# Tuning a minibinder against a Sushi domain protein

The target is a Sushi domain-containing protein from Durocryptodira, possibly just one domain of it.

Target sequence: YKKYWNGILPPPKKRCPHPPDIDLAEIVRGEKAEYQEGDVVQYRCYPGYTLVGPEKITCSGEKWTPPPKCLGTGEKCGRPPTIENGDITTFSLKEYAFGSSVEYRCQHYYIIEGERKSYCYNGIWTKAPVCLGKKNIQ

Starting binder: SLSPEDRARVVMLQRRAKRILRQPPGRPGERARIERVIRKMNKLMQRVGPDIRRPLDRLRQQLIERLNQ

Predicted structure:
């Protein structure tokens, strides 16, 4: 039961290996199980780290174009974010060293949502939590 | 004590793992994301003490279980 083939099948697209693991970064777009010619991957540095090089790399010729790097500046942070119906558990300082953390606590009758700790990475605080009131949700 | 970079790696890998685990299984690209997180966890766990390694390893095991679903 042989079949006639009147068409020319397109050549299989060339594949790339998995994109490189970039230190202090994550892939935010384009992650797949397998990669082929023309596929694009986008990186983002961790909060407070600076991207050096292109944020996107492309699969071409069975290789990825050169990836970026993420570098830290060691920059201090200012005061932690304020939140409604809660506060940090320690005295607020004017400046915090890189890698410092603060912990939040909600007022009585409020429930914490999100990460209890915020961290200083190169001048930027990670997202603070929210305090939600049992009675005050309108 | 951890370098600031290793602290950032710990925090962000834990956050990424927890975010993956909160999502329904089988999302596109999930397997590749999990495998990448596991590779980064394995590398980091070679440099950290048990107080940090144990919570990372617990998350890593949950990710491995997700891959087997």
């Amino acid at each position: 039961y042989k079949k006639y083939w009147n068409g020319i099948l397109p050549p299989p697209k060339k594949r790339c290996p998995h994109p490189p693991d970039i230190d202090l970064a994550e892939i935010v777009r384009g992650e797949k199980a397998e990669y082929q010619e023309g596929d694009v991957v986008q990186y983002r540095c961790y909060p407070g780290y600076t991207l050096v090089g292109p944020e996107k790399i492309t699969c071409s010729g069975e290789k990825w174009t050169p990836p970026p790097k993420c570098l830290g500046t060691g920059e201090k942070c200012g005061r932690p974010p304020t939140i409604e119906n809660g506060d940090i558990t320690t005295f607020s300082l004017k400046e915090y060293a890189f890698g410092s953390s603060v912990e939040y606590r909600c007022q009585h009758y409020y429930i914490i949502e999100g990460e209890r700790k915020s961290y200083c990475y190169n001048g930027i605080w990670t997202k603070a939590p929210v305090c939600l009131g049992k009675k005050n949700i309108q | 004590s951890l370098s600031p970079e290793d602290r950032a790696r710990v925090v962000m890998l834990q956050r990424r793992a927890k975010r993956i685990l909160r999502q329904p299984p089988g999302r596109p690209g999930e397997r590749a994301r999990i495998e990448r997180v596991i590779r980064k966890m394995n590398k980091l766990m070679q440099r950290v003490g048990p107080d940090i390694r144990r919570p990372l390893d617990r998350l890593r095991q949950q990710l491995i279980e997700r891959l087997n679903q």

All structures and effects described here come from computer prediction, not from measurement.

## 1. Ala8 to Trp, Arg15 to Thr

With Ala8 swapped to Trp and Arg15 to Thr, predicted affinity is far lower. In the binder's first helix, Ala8 rests against the target's Tyr49 and Tyr121, while Arg15 only grazes its Glu115. The variant has no reliable placement. Tryptophan may be too bulky beside the tyrosines, though either swap could be responsible.

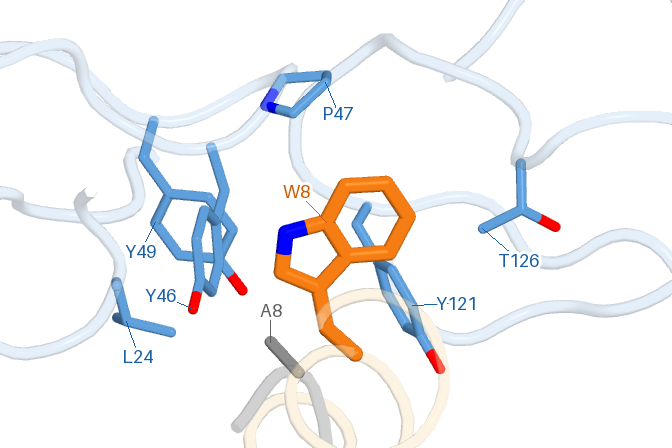
Ala8 to Trp near the target's Tyr49 and Tyr121, with the old side chain gray, the new one orange and target residues blue. Each close-up shows one of several predicted models, with close polar atoms joined by dashes; the description keeps to bonds found in a majority of the models.

## 2. Ala32 to Lys, Arg33 to Glu

The calculation disfavors changing Ala32 to Lys and Arg33 to Glu. Both original residues, in the second helix, lean on the target's Glu31. Lys32 makes no lasting contact, and Glu33 puts a negative charge near that acid. Elsewhere, contacts come and go, with binder Arg16 losing its salt bridge to target Glu26. No single cause stands out.

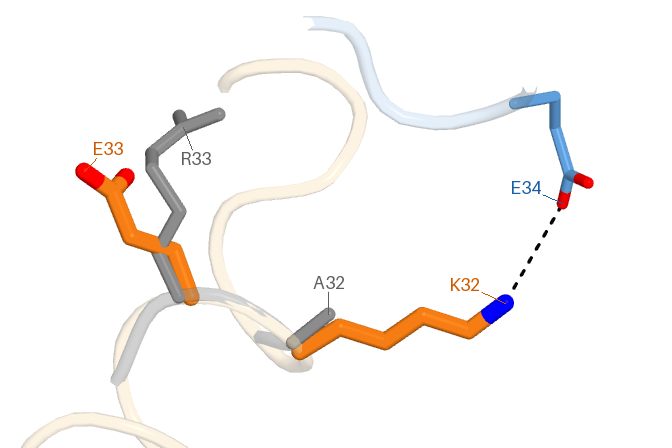
Ala32 to Lys and Arg33 to Glu, with the target's Glu34.

## 3. Glu5 to Ala, Met41 to Lys

Swapping Glu5 to Ala and Met41 to Lys gives higher predicted affinity. Glu5 lay against the target's Leu24, whereas Ala5 just brushes Leu24 and Tyr49. Binder position 41 has no stable contact either way. Removing an acid from a hydrophobic neighborhood might help, but the contacts offer no clear explanation. This design becomes the incumbent, the base for further swaps.

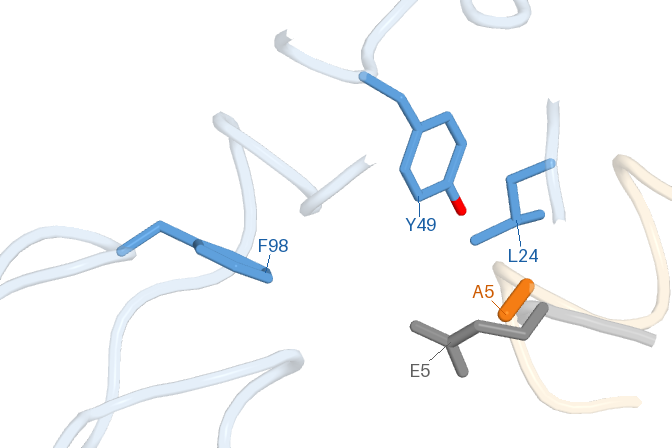
Glu5 to Ala beside the target's Leu24, Tyr49 and Phe98.

## 4. Ala8 to Glu

Ala8 to Glu, on its own, is strongly disfavored by the calculation. The contact with target Tyr49 disappears and the binder docks differently. Together with the tryptophan design, this suggests a snug spot suited to a small, nonpolar side chain.

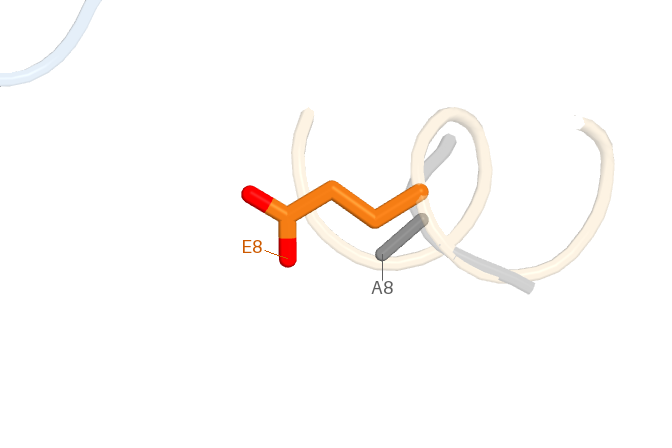
Ala8 to Glu, with no target residue near enough to draw.

## 5. Arg39 to Asn, Lys40 to Ala

Predicted affinity is much lower when Arg39 becomes Asn and Lys40 becomes Ala. Arg39 forms a salt bridge with the target's Asp21. Lys40 lies against that same acid and hydrogen-bonds to the backbone of target Ile22 and Ala25. The replacements lack both reach and positive charge, which may be why the model cannot dock this design convincingly.

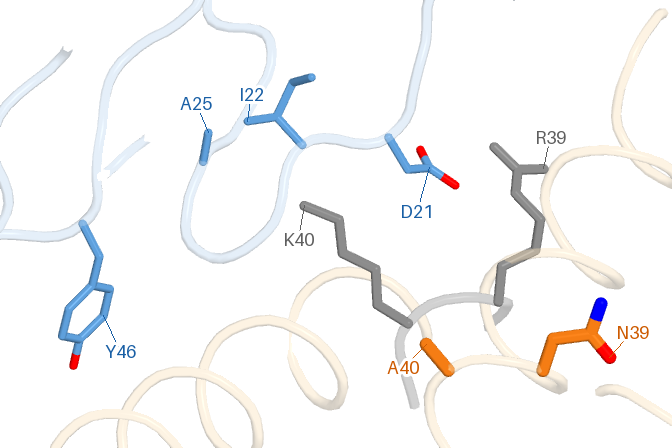
Arg39 to Asn and Lys40 to Ala near the target's Asp21, Ile22 and Ala25.

## 6. Arg36 to Ala

The single swap Arg36 to Ala leaves predicted affinity far lower. The arginine rests on target Asp21 and pairs with target Glu31, while alanine holds on to neither. The binder shifts, and its Arg39 loses the salt bridge to Asp21 too. A long, positive side chain between these acids appears to anchor the second helix.

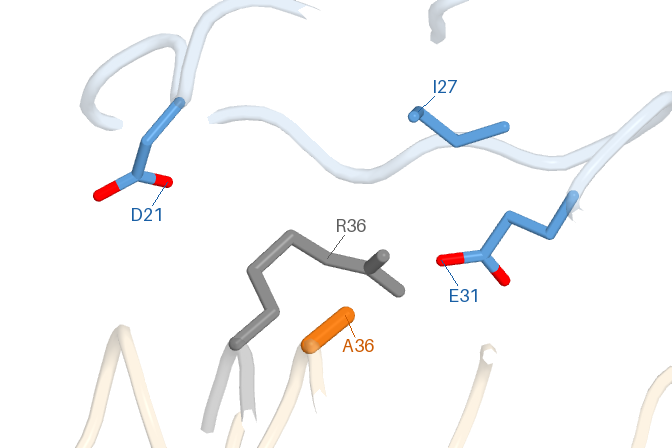
Arg36 to Ala amid the target's Asp21, Ile27 and Glu31.

## 7. Arg9 to Gly

The calculation heavily disfavors Arg9 to Gly. This first-helix arginine does double duty on a target loop, pairing with Asp23 and lying against Leu24. Glycine can do neither, and it also tends to loosen helices. No dependable binding arrangement emerges.

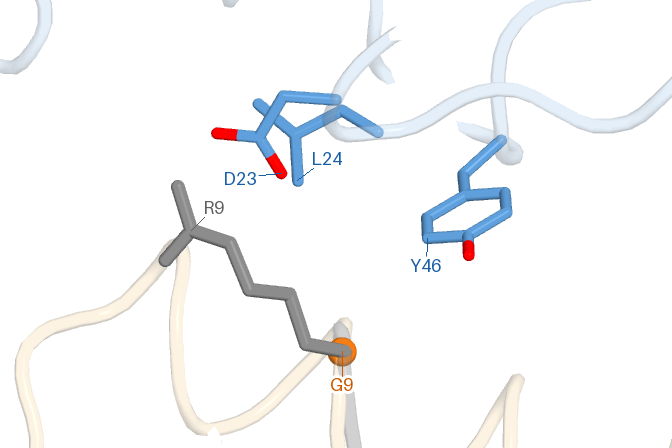
Arg9 to Gly beside the target's Asp23 and Leu24.

## 8. Arg16 to Lys, Arg36 to Tyr

Replacing Arg16 with Lys and Arg36 with Tyr brings much lower predicted affinity. In the incumbent, Arg16 forms salt bridges with target Glu26 and Glu31, and Arg36 also pairs with Glu31. The variant's placement is uncertain. Lysine keeps its charge and tyrosine does not, so the alanine result in design 6 makes position 36 the likelier culprit.

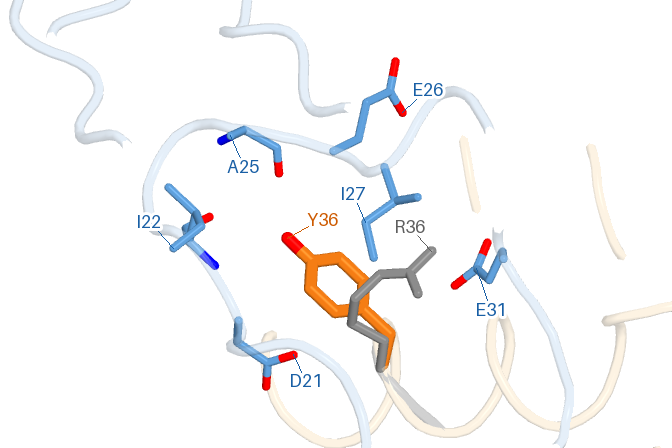
Arg36 to Tyr near the target's Asp21, Ile27 and Glu31.

## 9. Ala5 to Arg, Met12 to Ser

Ala5 to Arg with Met12 to Ser is disfavored by the calculation. Ala5 hardly meets the target, but Met12, further along the first helix, nestles against target Tyr46 and Pro47. Neither new residue keeps a contact, and the binder sits differently. Serine is plausibly too short and polar for those rings, although Arg5 may contribute.

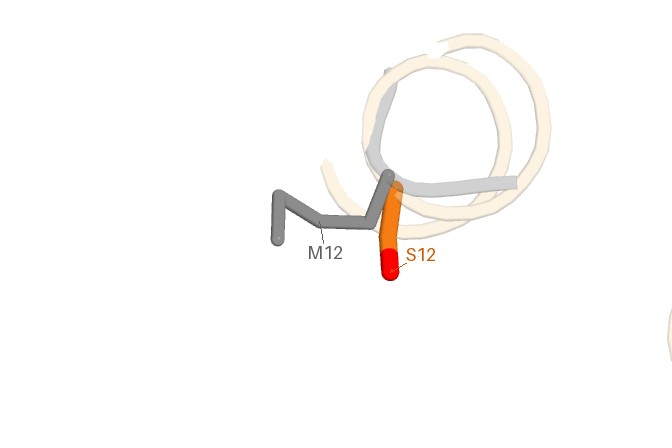
Met12 to Ser, with no target residue within drawing range.

## 10. Met12 to Leu, Arg36 to Trp

For Met12 to Leu plus Arg36 to Trp, predicted affinity is far lower. Leu12 keeps target Tyr46 but trades Pro47 for Leu24 and Glu26. Trp36 touches target Asp21 but cannot form the salt bridge to Glu31. The binder slides, gaining some first-helix contacts while its Arg16 loses a salt bridge and its Lys40 loses the backbone hydrogen bonds. The extra packing seems a poor substitute for those polar links.

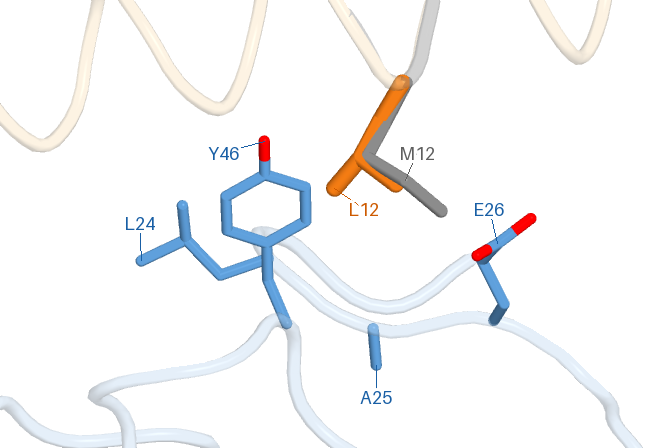
Met12 to Leu among the target's Leu24, Glu26 and Tyr46.

## 11. Met12 to Gln, Val37 to Ile

The pairing of Met12 to Gln and Val37 to Ile is strongly disfavored by the calculation. Glutamine is roughly methionine's length but polar, and it loses target Tyr46 and Pro47 as the binder moves to another position. Binder residue 37 has no lasting contact before or after, so suspicion falls mainly on position 12.

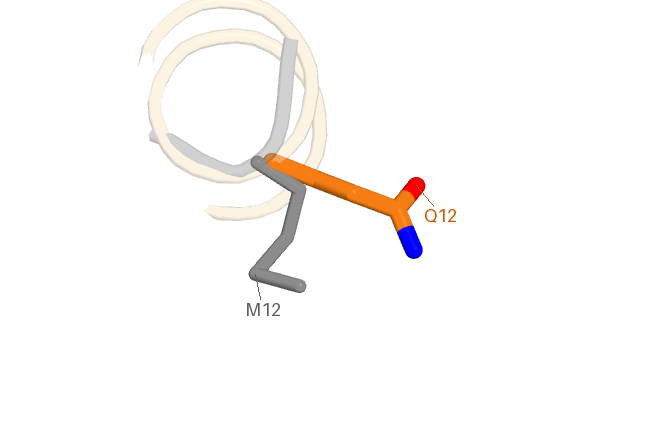
Met12 to Gln, with no target residue close enough to show.

## 12. Pro4 to Arg, Lys40 to Met

Changing Pro4 to Arg and Lys40 to Met results in much lower predicted affinity. Pro4, near the start of the first helix, only skims target Tyr49. Methionine resembles lysine in shape but lacks the amino group that bonds to the target's backbone at Ile22 and Ala25. That loss could explain why no credible complex is found, though Arg4 is not cleared.

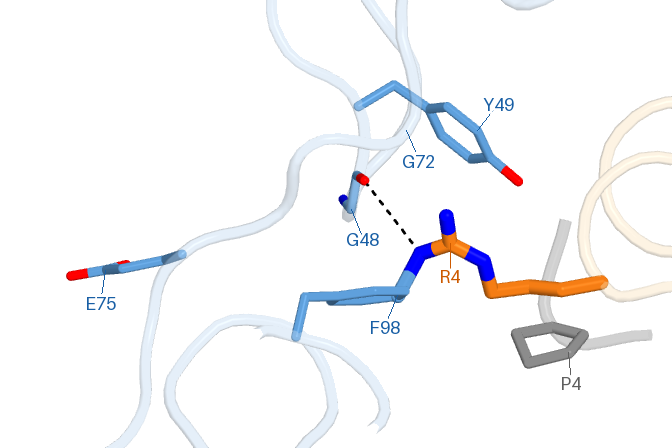
Pro4 to Arg near the target's Tyr49, Glu75 and Phe98.

## 13. Gly29 to Ala

The calculation favors Gly29 to Ala. The glycine, early in the second helix, has no steady contact, whereas alanine settles against Glu31 and Lys32 in a target loop. Binder Arg36 stops packing on target Asp21 but has a salt bridge to it. The added methyl group probably extends the contact surface and may stabilize the helix. This is the new incumbent.

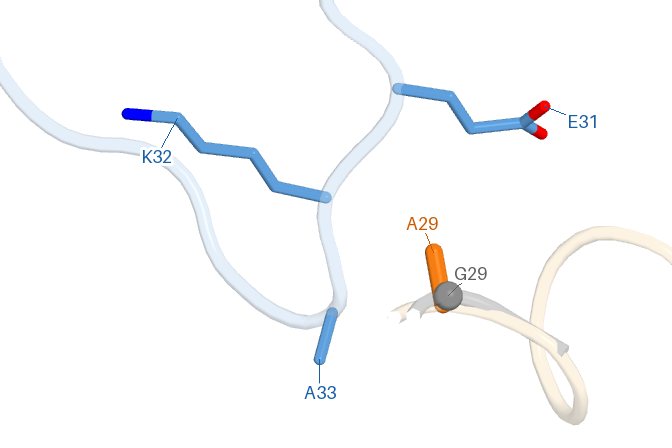
Gly29 to Ala beside the target's Glu31, Lys32 and Ala33.

## 14. Arg36 to Tyr, Lys40 to Gln

Predicted affinity is far lower with Arg36 swapped to Tyr and Lys40 to Gln. The arginine bridges target Asp21 and Glu31, and the lysine grips the backbone nearby. Both replacements can hydrogen-bond, yet the model finds no trustworthy fit. This acidic patch seems to need positive charge rather than polarity alone.

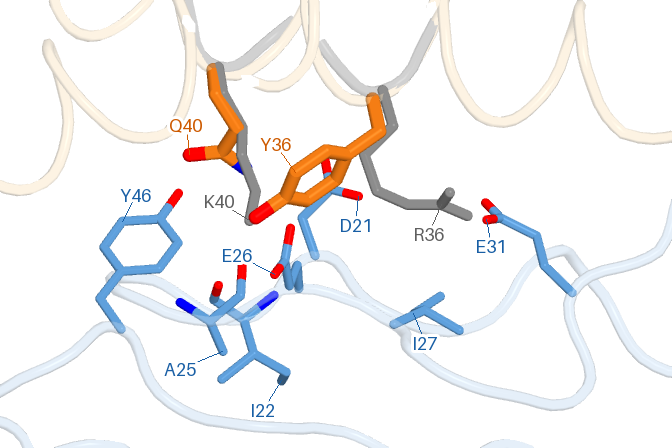
Arg36 to Tyr and Lys40 to Gln near the target's Asp21, Ile22, Ala25 and Glu31.

## 15. Pro4 to Phe, Leu13 to Val

Pro4 to Phe alongside Leu13 to Val is disfavored by the calculation. Phe4 exchanges a glancing contact with target Tyr49 for packing on Phe98, while Val13 gives up leucine's light touch on target Tyr46. Binder Lys40 also stops resting on target Asp21. The new aromatic contact does not appear to offset the losses.

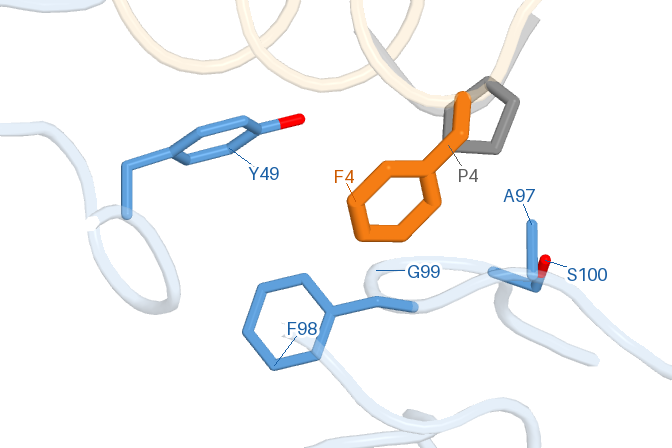
Pro4 to Phe near the target's Tyr49 and Phe98.

## 16. Arg16 to Ile, Arg33 to Glu

With Arg16 changed to Ile and Arg33 to Glu, predicted affinity is higher. Ile16 packs against Glu26 on a target strand, and the salt bridge to that acid passes to binder Arg19, a helical turn away. Glu33 gives up arginine's salt bridge to target Glu31 but still lies against it, now joined by binder Ala32.

The handover to Arg19 may be the benefit, but neither swap is tested alone. Glu33 also appears in the disfavored design 2, so it is no guarantee of improvement. Both swaps join the incumbent.

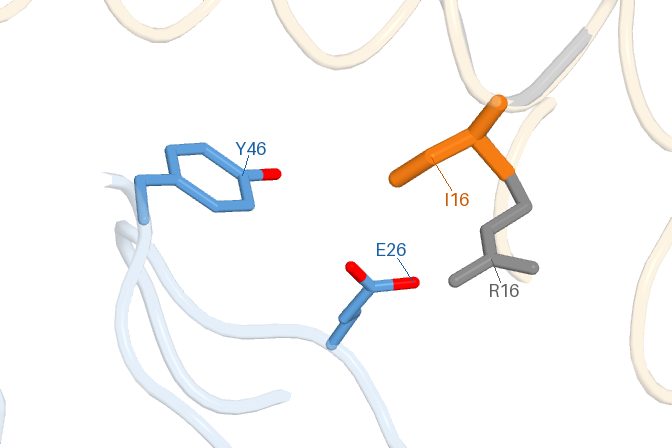
Arg16 to Ile beside the target's Glu26 and Tyr46.

## 17. Arg9 to Asn

Arg9 to Asn makes predicted affinity much lower. The short, neutral side chain keeps neither the salt bridge to target Asp23 nor the packing on Leu24, and the binder docks elsewhere or at another angle. As glycine is also disfavored here, arginine's length and charge probably matter.

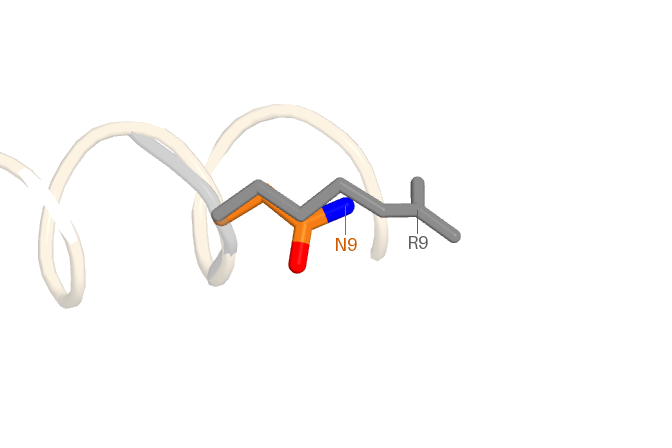
Arg9 to Asn, with no target residue near enough to appear.

## What this target wants

The best overall is design 16, which carries Glu5 to Ala, Arg16 to Ile, Gly29 to Ala, Arg33 to Glu and Met41 to Lys. Its predicted affinity is far higher than the starting binder's, and its interface is modelled with confidence.

Final binder: SLSPADRARVVMLQRIAKRILRQPPGRPAERAEIERVIRKKNKLMQRVGPDIRRPLDRLRQQLIERLNQ

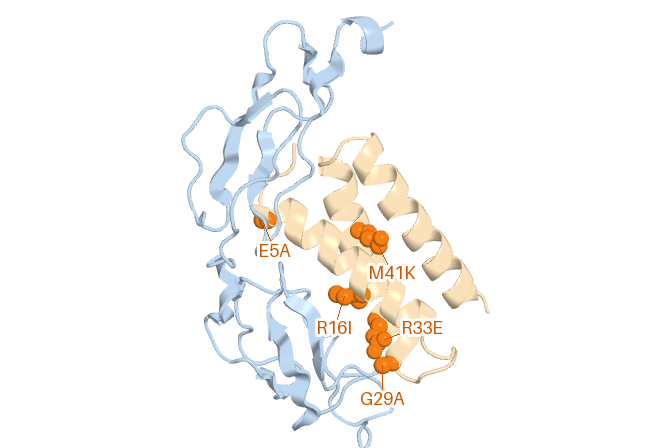
The final complex, with the target pale blue, the binder pale orange and side chains that differ from the start as orange spheres.

Above all, the predictions favor long, positive side chains facing the target's acids. Binder Arg9 pairs with target Asp23, and binder Arg36 spans target Asp21 and Glu31; replacing either alone is heavily penalized. Binder Arg39 and Lys40 complete the grip on Asp21 and the neighboring backbone, though they are only changed in paired swaps.

Nonpolar residues suit the target's rings: a small Ala8 against Tyr49 and, on evidence from paired swaps, a flexible Met12 against Tyr46 and Pro47. Binder Ala29 adds a contact at the target's Glu31 loop, and target Glu26 accepts packing from binder Ile16 with a salt bridge from Arg19.

The predictions advise against bulk or negative charge at binder position 8, polar residues at 12, and neutral replacements at 9, 36, 39 and 40, even aromatic ones that offer more surface.